The target is a putative HicB family RNase H-like nuclease from Rhizobiaceae. Its binding site is the exposed edge of a β-sheet, together with a neighboring helix and several loops.

Target sequence: MKTITYKGYQASVEFDDGALFVKVLHIDDVLVAECDRASEAEAVARDLIDAYLADCKEEGREPAKPYRGSFNVRVTPDLHKRAAMNAAEEGISLNSWIGDAIQQKLEHAGRPDRAEGTASGRRHALRA

Starting design, a 64-residue minibinder: GRVSFDMGGVRFSYLAPPEEIEEVAEAFAREARRAGLSEEEAERLRRRGLNFFAEFLEEWRARQ

Modelled complex:
Amino acid sequence: MKTITYKGYQASVEFDDGALFVKVLHIDDVLVAECDRASEAEAVARDLIDAYLADCKEEGREPAKPYRGSFNVRVTPDLHKRAAMNAAEEGISLNSWIGDAIQQKLEHAGRPDRAEGTASGRRHALRA
Amino acid sequence: GRVSFDMGGVRFSYLAPPEEIEEVAEAFAREARRAGLSEEEAERLRRRGLNFFAEFLEEWRARQ
């Protein structure tokens, strides 16, 4: 499914039980909005994200960041072995070695990327 | 975390830890009834909210 990017957030469009839904990805909050047609999905995503940010500001809460620096990857056994052996030779952890590799790849592309923080929970209901 | 649903003509936002999924779904159904939806439609929105929350919990646990 194609994704939508807005203000540093990423959203997908899902079909479920006869309707389309926009869902914000990779954050520790659940943000979902119904969408009448695929052509409207981008506008729906922007409204959902803007409403979320407004709610956070009104409550004095830091919005959840979509990238926290932890994620899963799947690589071939050979790549895994070679990375681990190189990290050991350099005297650093596999995690550090992979972090350096990602940084080098991003420097070649010219765009560093990172995530921080998670918002804490509290029960609070709002009306539309 | 925050749960924001905008579906069935009802906008809903709620702060809850993951273990309170049933309370979140019930609050969503209450908001639907307050907005004038039938009991049948409110129950449908409750179930849909639970399904999205359950998907989130599976993904969240996989990231831990």
């Amino acid at each position: 499914m194609k994704t939508i990017t807005y203000k540093g957030y990423q959203a997908s469009v899902e079909f479920d039980d006869g309707a389309l839904f926009v869902k914000v990805l990779h954050i520790d909050d659940v943000l979902v909005a119904e969408c009448d047609r695929a052509s409207e999905a981008e506008a729906v995503a922007r409204d959902l994200i803007d409403a979320y940010l407004a709610d956070c500001k009104e409550e004095g809460r830091e919005p959840a960041k979509p990238y926290r620096g932890s994620f899963n990857v799947r690589v071939t056994p050979d790549l895994h072995k070679r990375a681990a052996m190189n990290a050991a030779e350099e005297g650093i952890s596999l995690n550090s070695w992979i972090g350096d590799a990602i940084q080098q790849k991003l420097e070649h592309a010219g765009r560093p990327d990172r995530a921080e923080g998670t918002a804490s929970g509290r029960r609070h209901a709002l009306r539309a | 975390g925050r749960v924001s649903f905008d579906m069935g003509g009802v906008r809903f936002s709620y702060l809850a830890p993951p273990e309170e999924i049933e309370e979140v779904a019930e609050a969503f159904a209450r908001e639907a009834r307050r907005a004038g939806l039938s009991e049948e439609e409110a129950e449908r929105l409750r179930r849909r909210g639970l399904n999205f929350f359950a998907e989130f919990l599976e993904e969240w646990r996989a990231r831990q």

The binder's first strand extends the target sheet through backbone hydrogen bonds with V30, V32 and E34. On one side of this pairing lie target L31, A33 and the helix bearing L48, Y52 and D55. On the other, the binder's second helix covers target F21, V30 and V32. All structures here are modeled, so every effect on binding is a prediction and not a measurement. Each candidate is compared with its parent, the best design up to that point.

## Candidate 1: S4I and L15Y

Binder S4, in the first strand, touches target L31, while L15, in the second strand, lies against target R61. Together, S4I and L15Y are predicted to strengthen binding greatly, and this candidate becomes the parent. I4 keeps the backbone pairing and reaches beyond L31 to target L48 and Y52, while Y15 adds a hydrogen bond to R61. Binder S13 also gains a hydrogen bond to target D55, as does the C-terminal backbone to target N72. Both hydrophobic burial and the polar contacts may contribute.

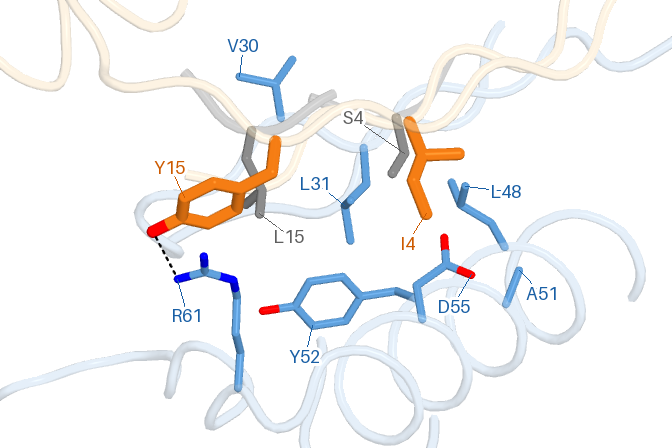
S4I and L15Y near target L31, L48, Y52 and R61, with old side chains gray, new ones orange and target residues blue. Throughout, dashed lines are the polar contacts of just the one model drawn; the text counts only contacts that most of the models share.

## Candidate 2: Y15W

Tryptophan replaces binder Y15, which rests against target R61 and hydrogen-bonds to it. Predicted binding is essentially unchanged, and the parent is kept. W15 still contacts R61 but without the hydrogen bond, suggesting that this bond is dispensable when a large ring lies against the arginine.

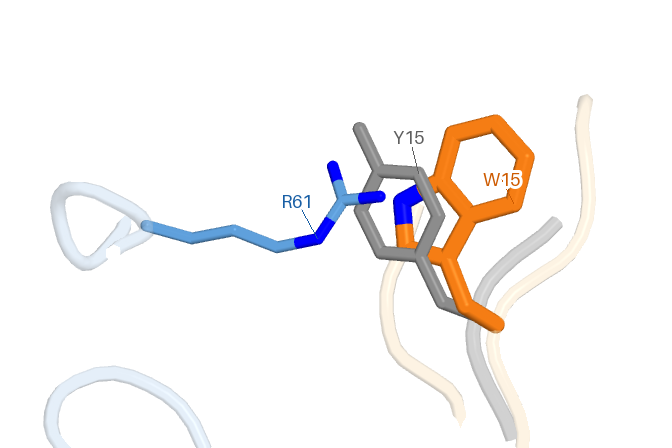
Y15W beside target R61.

## Candidate 3: D6F and R48N

Binder D6 pairs with the target strand and touches A33, while binder R48 forms a salt bridge with target D17 and leans on F21. The combination of D6F and R48N is computed to be unfavorable, and neither is kept. F6 extends to target D47, L48 and A51, but the short N48 loses the salt bridge and only grazes F21. Backbone bonds from binder R63 and Q64 to target N72 also disappear. These losses may outweigh whatever the ring adds.

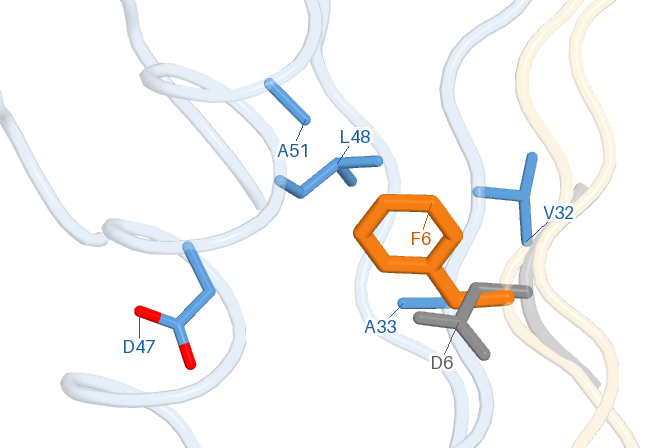
D6F among target A33, D47, L48 and A51.

## Candidate 4: D6G

D6G removes the side chain with which binder D6 touches target A33. The substitution is predicted to be strongly deleterious. G6 retains the backbone hydrogen bonds to target V32 and E34 but no longer covers A33. Glycine's flexibility probably also makes the strand more costly to hold in its paired conformation.

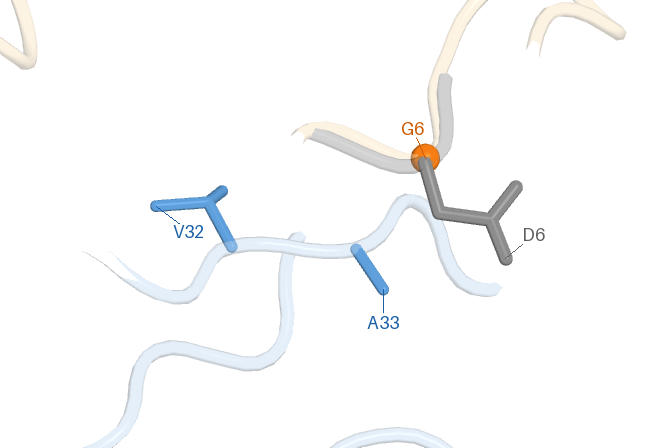
D6G opposite target V32 and A33.

## Candidate 5: D6M

The same binder aspartate, lying against target A33, now becomes methionine. This substitution is expected to help, and it is carried forward into a new parent. M6 preserves the strand pairing and the A33 contact while reaching target L48. A long, uncharged side chain appears to suit this nonpolar patch between strand and helix better than a short carboxylate, which is costly to withdraw from water.

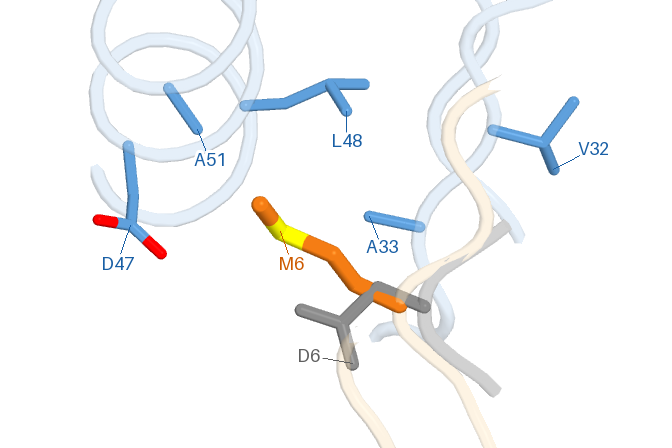
D6M with target A33, D47, L48 and A51.

## Candidate 6: G1Y and M6N

Binder G1 makes only glancing contact with target D29, whereas M6 spans target A33 and L48. With G1Y and M6N, predicted binding is sharply reduced. Y1 settles against target D28, and N6 keeps A33 but falls short of L48. Returning a short polar group to position 6 is a plausible cause, although a cost from the tyrosine cannot be excluded.

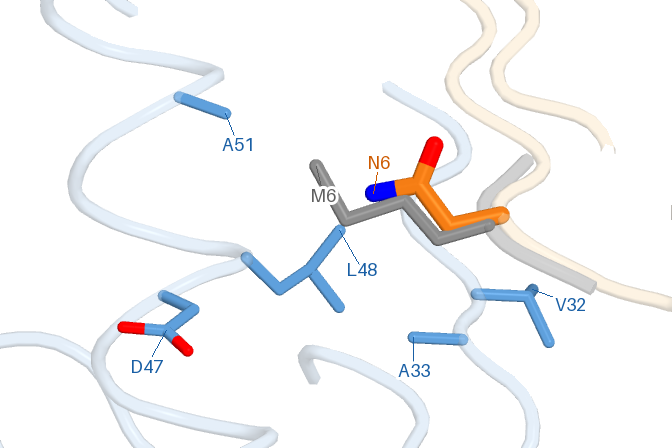
M6N facing target A33, L48 and A51.

## Candidate 7: M7F

Binder M7 points to the opposite face of the sheet from M6, contacting target F21, V32 and E34. M7F is predicted to weaken binding substantially. F7 meets the same residues, and binder R48 loses a hydrogen bond to the backbone of target D17. These contacts hardly explain so large an effect, though a rigid ring may fit poorly where methionine can bend.

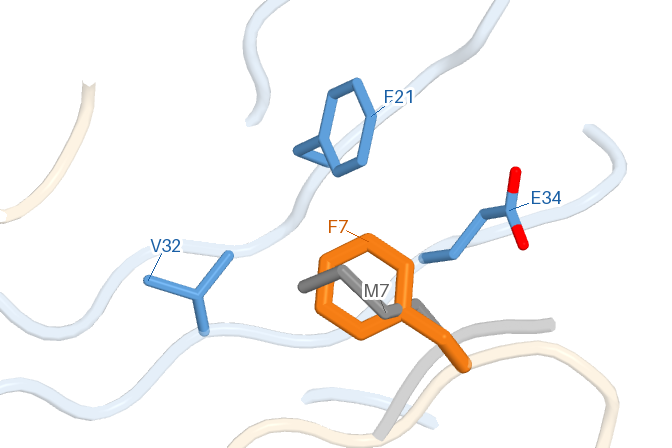
M7F against target F21, V32 and E34.

## Candidate 8: M6F

Phenylalanine takes the place of binder M6 over target A33 and L48. The exchange is predicted to be neutral, so methionine stays. F6 holds both contacts and adds target A51, implying that either large hydrophobic residue serves here. By inference, R48N is the likelier source of the loss in candidate 3.

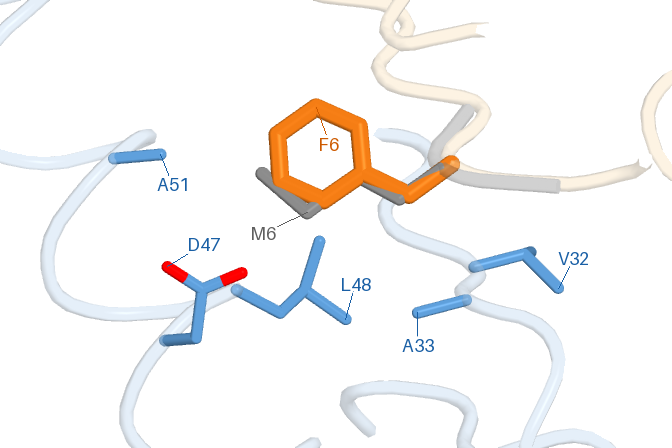
M6F near target A33, L48 and A51.

## Candidate 9: W60K

Binder W60, late in the second helix, just brushes target D28. W60K leaves predicted binding about the same and is not adopted. The lysine is equally marginal in its contact with D28 and forms no salt bridge. An opposite charge at the rim apparently offers little unless it engages its partner.

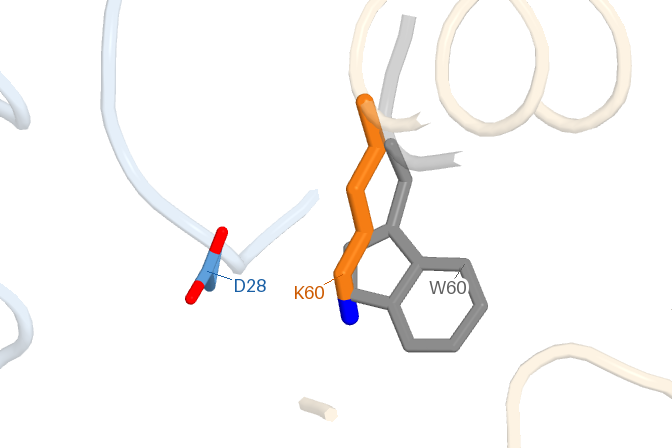
W60K near target D28, with the old binder superimposed on the new pose.

## Candidate 10: I4Y

Binder I4 sits among target L31, L48 and Y52. Replacing it with tyrosine is expected to hurt. Y4 keeps these neighbors, adds target A51 and hydrogen-bonds to target D55. However, binder S13 loses its own bond to D55, and binder Y15 and F56 lose their packing against target R61 and D29, respectively. The larger ring seems to gain its contacts at the expense of the surrounding interface.

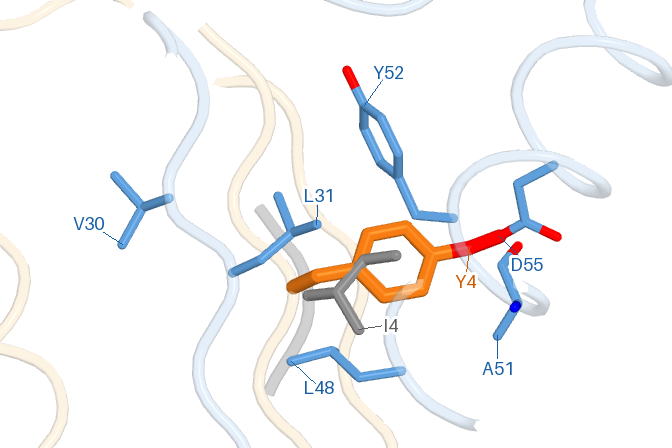
I4Y among target L31, L48, A51, Y52 and D55.

## Candidate 11: I4S

I4S restores the starting serine where the binder's isoleucine meets target L31, L48 and Y52. The reversion is computed to be unfavorable. S4 maintains the backbone pairing and the L31 contact but cannot reach the two helix residues. Because Y15 is still present, this comparison isolates a contribution from I4, most likely through burial of nonpolar surface.

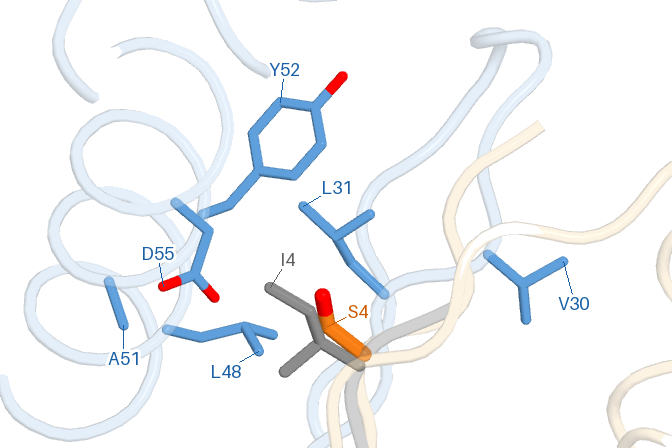
I4S beside target L31, L48 and Y52.

## Candidate 12: M6P

Proline replaces binder M6, whose backbone pairs with target V32 and E34 and whose side chain touches A33 and L48. Predicted binding is severely reduced. The variant has no reliable modeled placement, so its contacts cannot be described. Proline lacks an amide hydrogen and restricts the backbone, which probably disrupts the strand pairing.

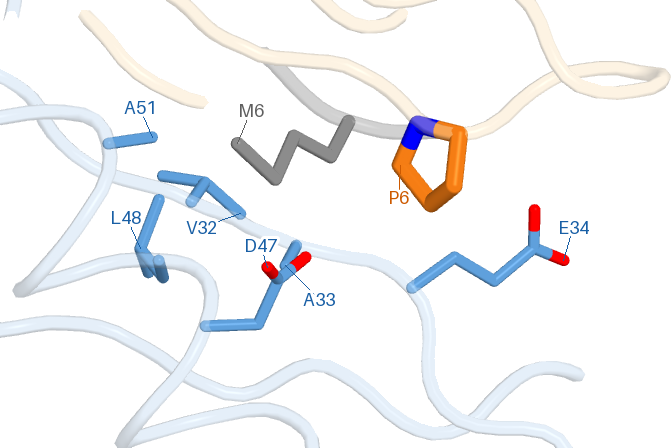
M6P superimposed on the parent's pose, near target V32, A33, E34 and L48.

## Candidate 13: F53L

Binder F53, in the second helix, has no consistent contact with the target. F53L is predicted to be beneficial, and the candidate becomes the parent. L53 touches target V30, joining binder V3, F5 and F56 around that valine. The smaller, branched side chain may fit this hydrophobic cluster more readily than the ring does.

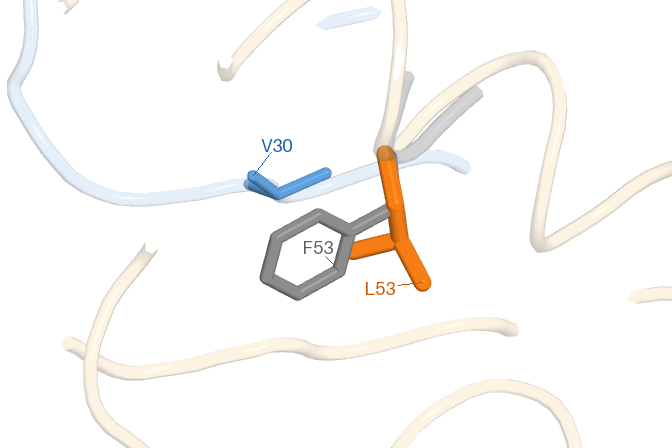
F53L next to target V30.

## Candidate 14: I4Y and M7L

In this parent, binder I4 contacts target L31, L48 and Y52, and binder M7 contacts target F21 and V32. I4Y with M7L is predicted to weaken binding. Y4 gains target A51 and a hydrogen bond to D55 but leaves Y52, while L7 adds target A33 and E34. Binder Y15 and R48 lose their hydrogen bonds to target R61 and D17. Since I4Y alone is unfavorable in the previous parent, it could account for the result, and the effect of M7L remains unresolved.

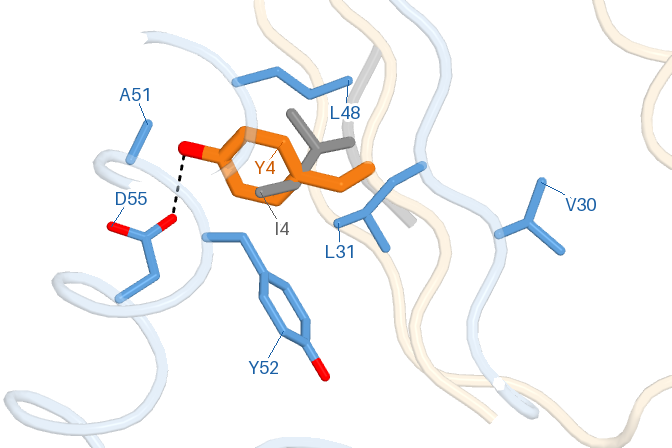
I4Y with target L31, L48, Y52 and D55.

## Candidate 15: R2Y

Binder R2 lies along target D29 and Y52 and forms a salt bridge with target E59, but it also sits near the like charge of target R61. R2Y is computed to be neutral, and arginine is retained. Y2 gives up the salt bridge, contacts R61 and hydrogen-bonds to target D55, while binder S13 and Y15 lose their hydrogen bonds. New contacts and relief of repulsion may roughly balance these losses.

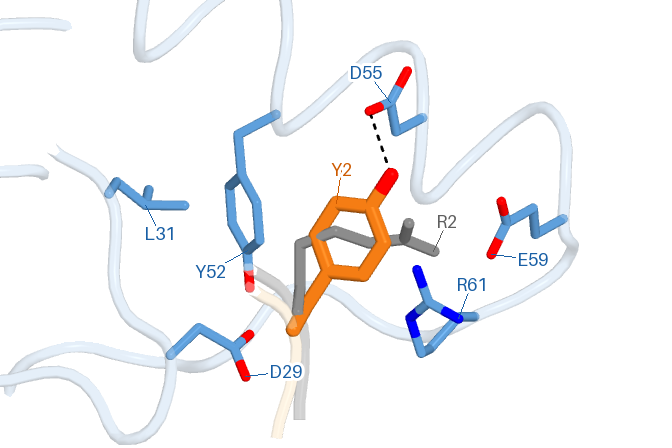
R2Y amid target D29, Y52, D55, E59 and R61.

## Candidate 16: F56Y

F56Y adds a hydroxyl to a ring on the binder's second helix that covers target D28, D29 and V30. The substitution is predicted to be deleterious. Y56 hydrogen-bonds to the backbone of D28 but loses contact with D29. The new bond may not repay the cost of desolvating the hydroxyl and shifting the ring.

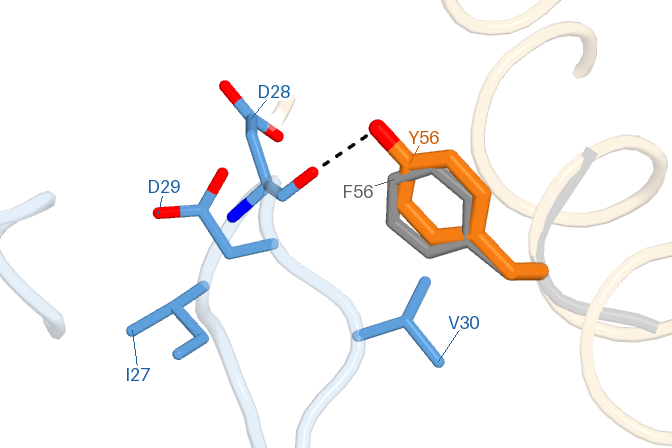
F56Y alongside target I27, D28, D29 and V30.

## Candidate 17: R2H

Histidine replaces binder R2, the neighbor of target D29 and Y52 and the salt-bridge partner of target E59. No appreciable change in binding is expected, and the parent stands. H2 keeps the backbone bonds to target D29 and V30 and adds contact with D55, while both the salt bridge and the repulsion from target R61 vanish. As with tyrosine, the preserved backbone bonds and packing seem to matter more than the charge.

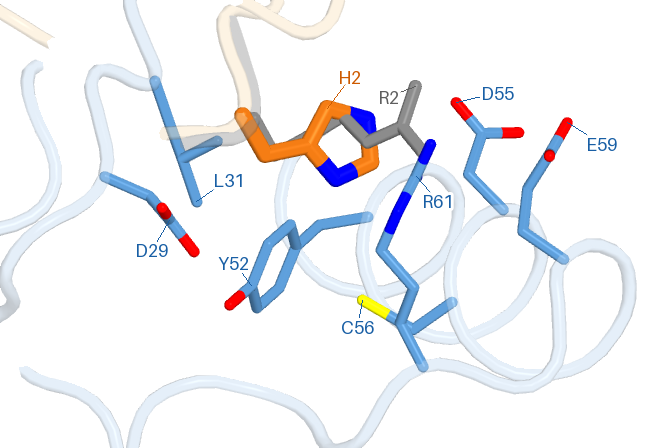
R2H near target D29, Y52, D55, E59 and R61.

## Candidate 18: I4S and Y15K

Binder I4 links target L31 with L48 and Y52, and binder Y15 hydrogen-bonds to target R61. When I4S and Y15K are combined, predicted binding is reduced. S4 again loses the helix contacts, and K15 places a positive charge beside R61. Repulsion is plausible, but I4S alone gives a broadly similar outcome, so no separate penalty can be assigned to the lysine.

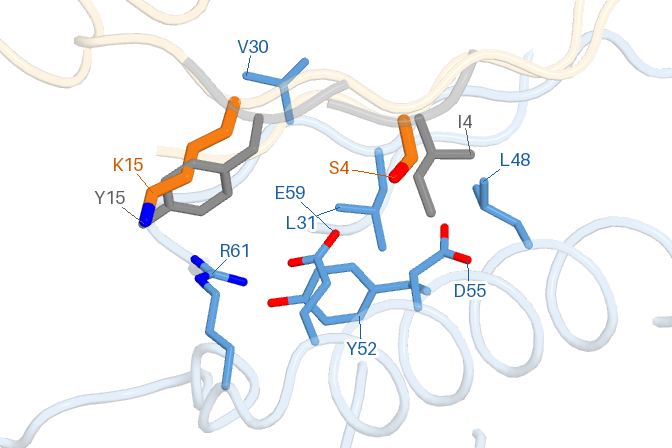
I4S and Y15K with target L31, L48, Y52 and R61.

## Candidate 19: S13R and L53P

Binder S13 hydrogen-bonds to target D55 from the second strand, and binder L53 touches target V30. S13R with L53P is computed to be highly unfavorable, and neither is kept. No dependable bound arrangement emerges, leaving it unknown whether R13 could pair with D55. Proline probably distorts the binder's second helix, though the bulky arginine may also contribute.

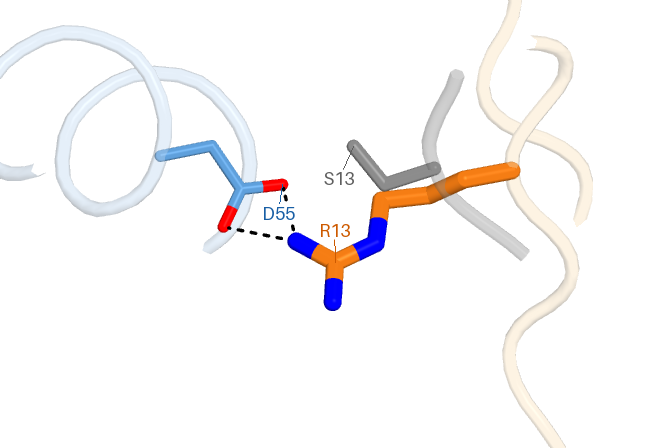
S13R beside target D55.

## What the predictions favor

The best design overall is candidate 13, which carries S4I, D6M, L15Y and F53L. Its interface is modeled with confidence, and its predicted binding is much stronger than that of the starting design.

Final sequence: GRVIFMMGGVRFSYYAPPEEIEEVAEAFAREARRAGLSEEEAERLRRRGLNFLAEFLEEWRARQ

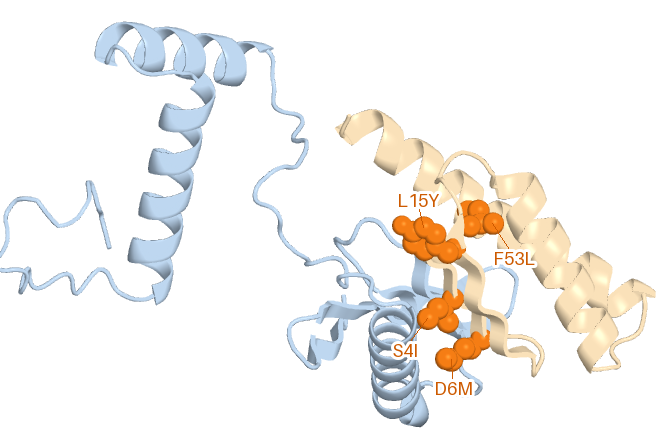
The final complex, with the target pale blue, the binder pale orange and the side chains that differ from the start as orange spheres.

The predictions favor a binder strand that pairs with target V30, V32 and E34 and carries hydrophobic side chains on both faces. Toward the target helix, binder position 4 does best with isoleucine, which reaches L48 and Y52, while position 6 accepts methionine or phenylalanine over A33 and L48. Toward target F21, V30 and V32, fit appears to matter more than size, with methionine preferred to phenylalanine at binder position 7, leucine to phenylalanine at 53, and phenylalanine to tyrosine at 56.

Around this core, the models accept tyrosine or tryptophan at binder position 15 beside target R61, and they indirectly support keeping binder R48 against target D17 and F21. Binder positions 2 and 60 tolerate the substitutions examined. The features to avoid, on these predictions, are small or short polar residues at positions 4 and 6, the bulky rings tried at 4 and 7, and proline in the pairing strand or, probably, in the second helix.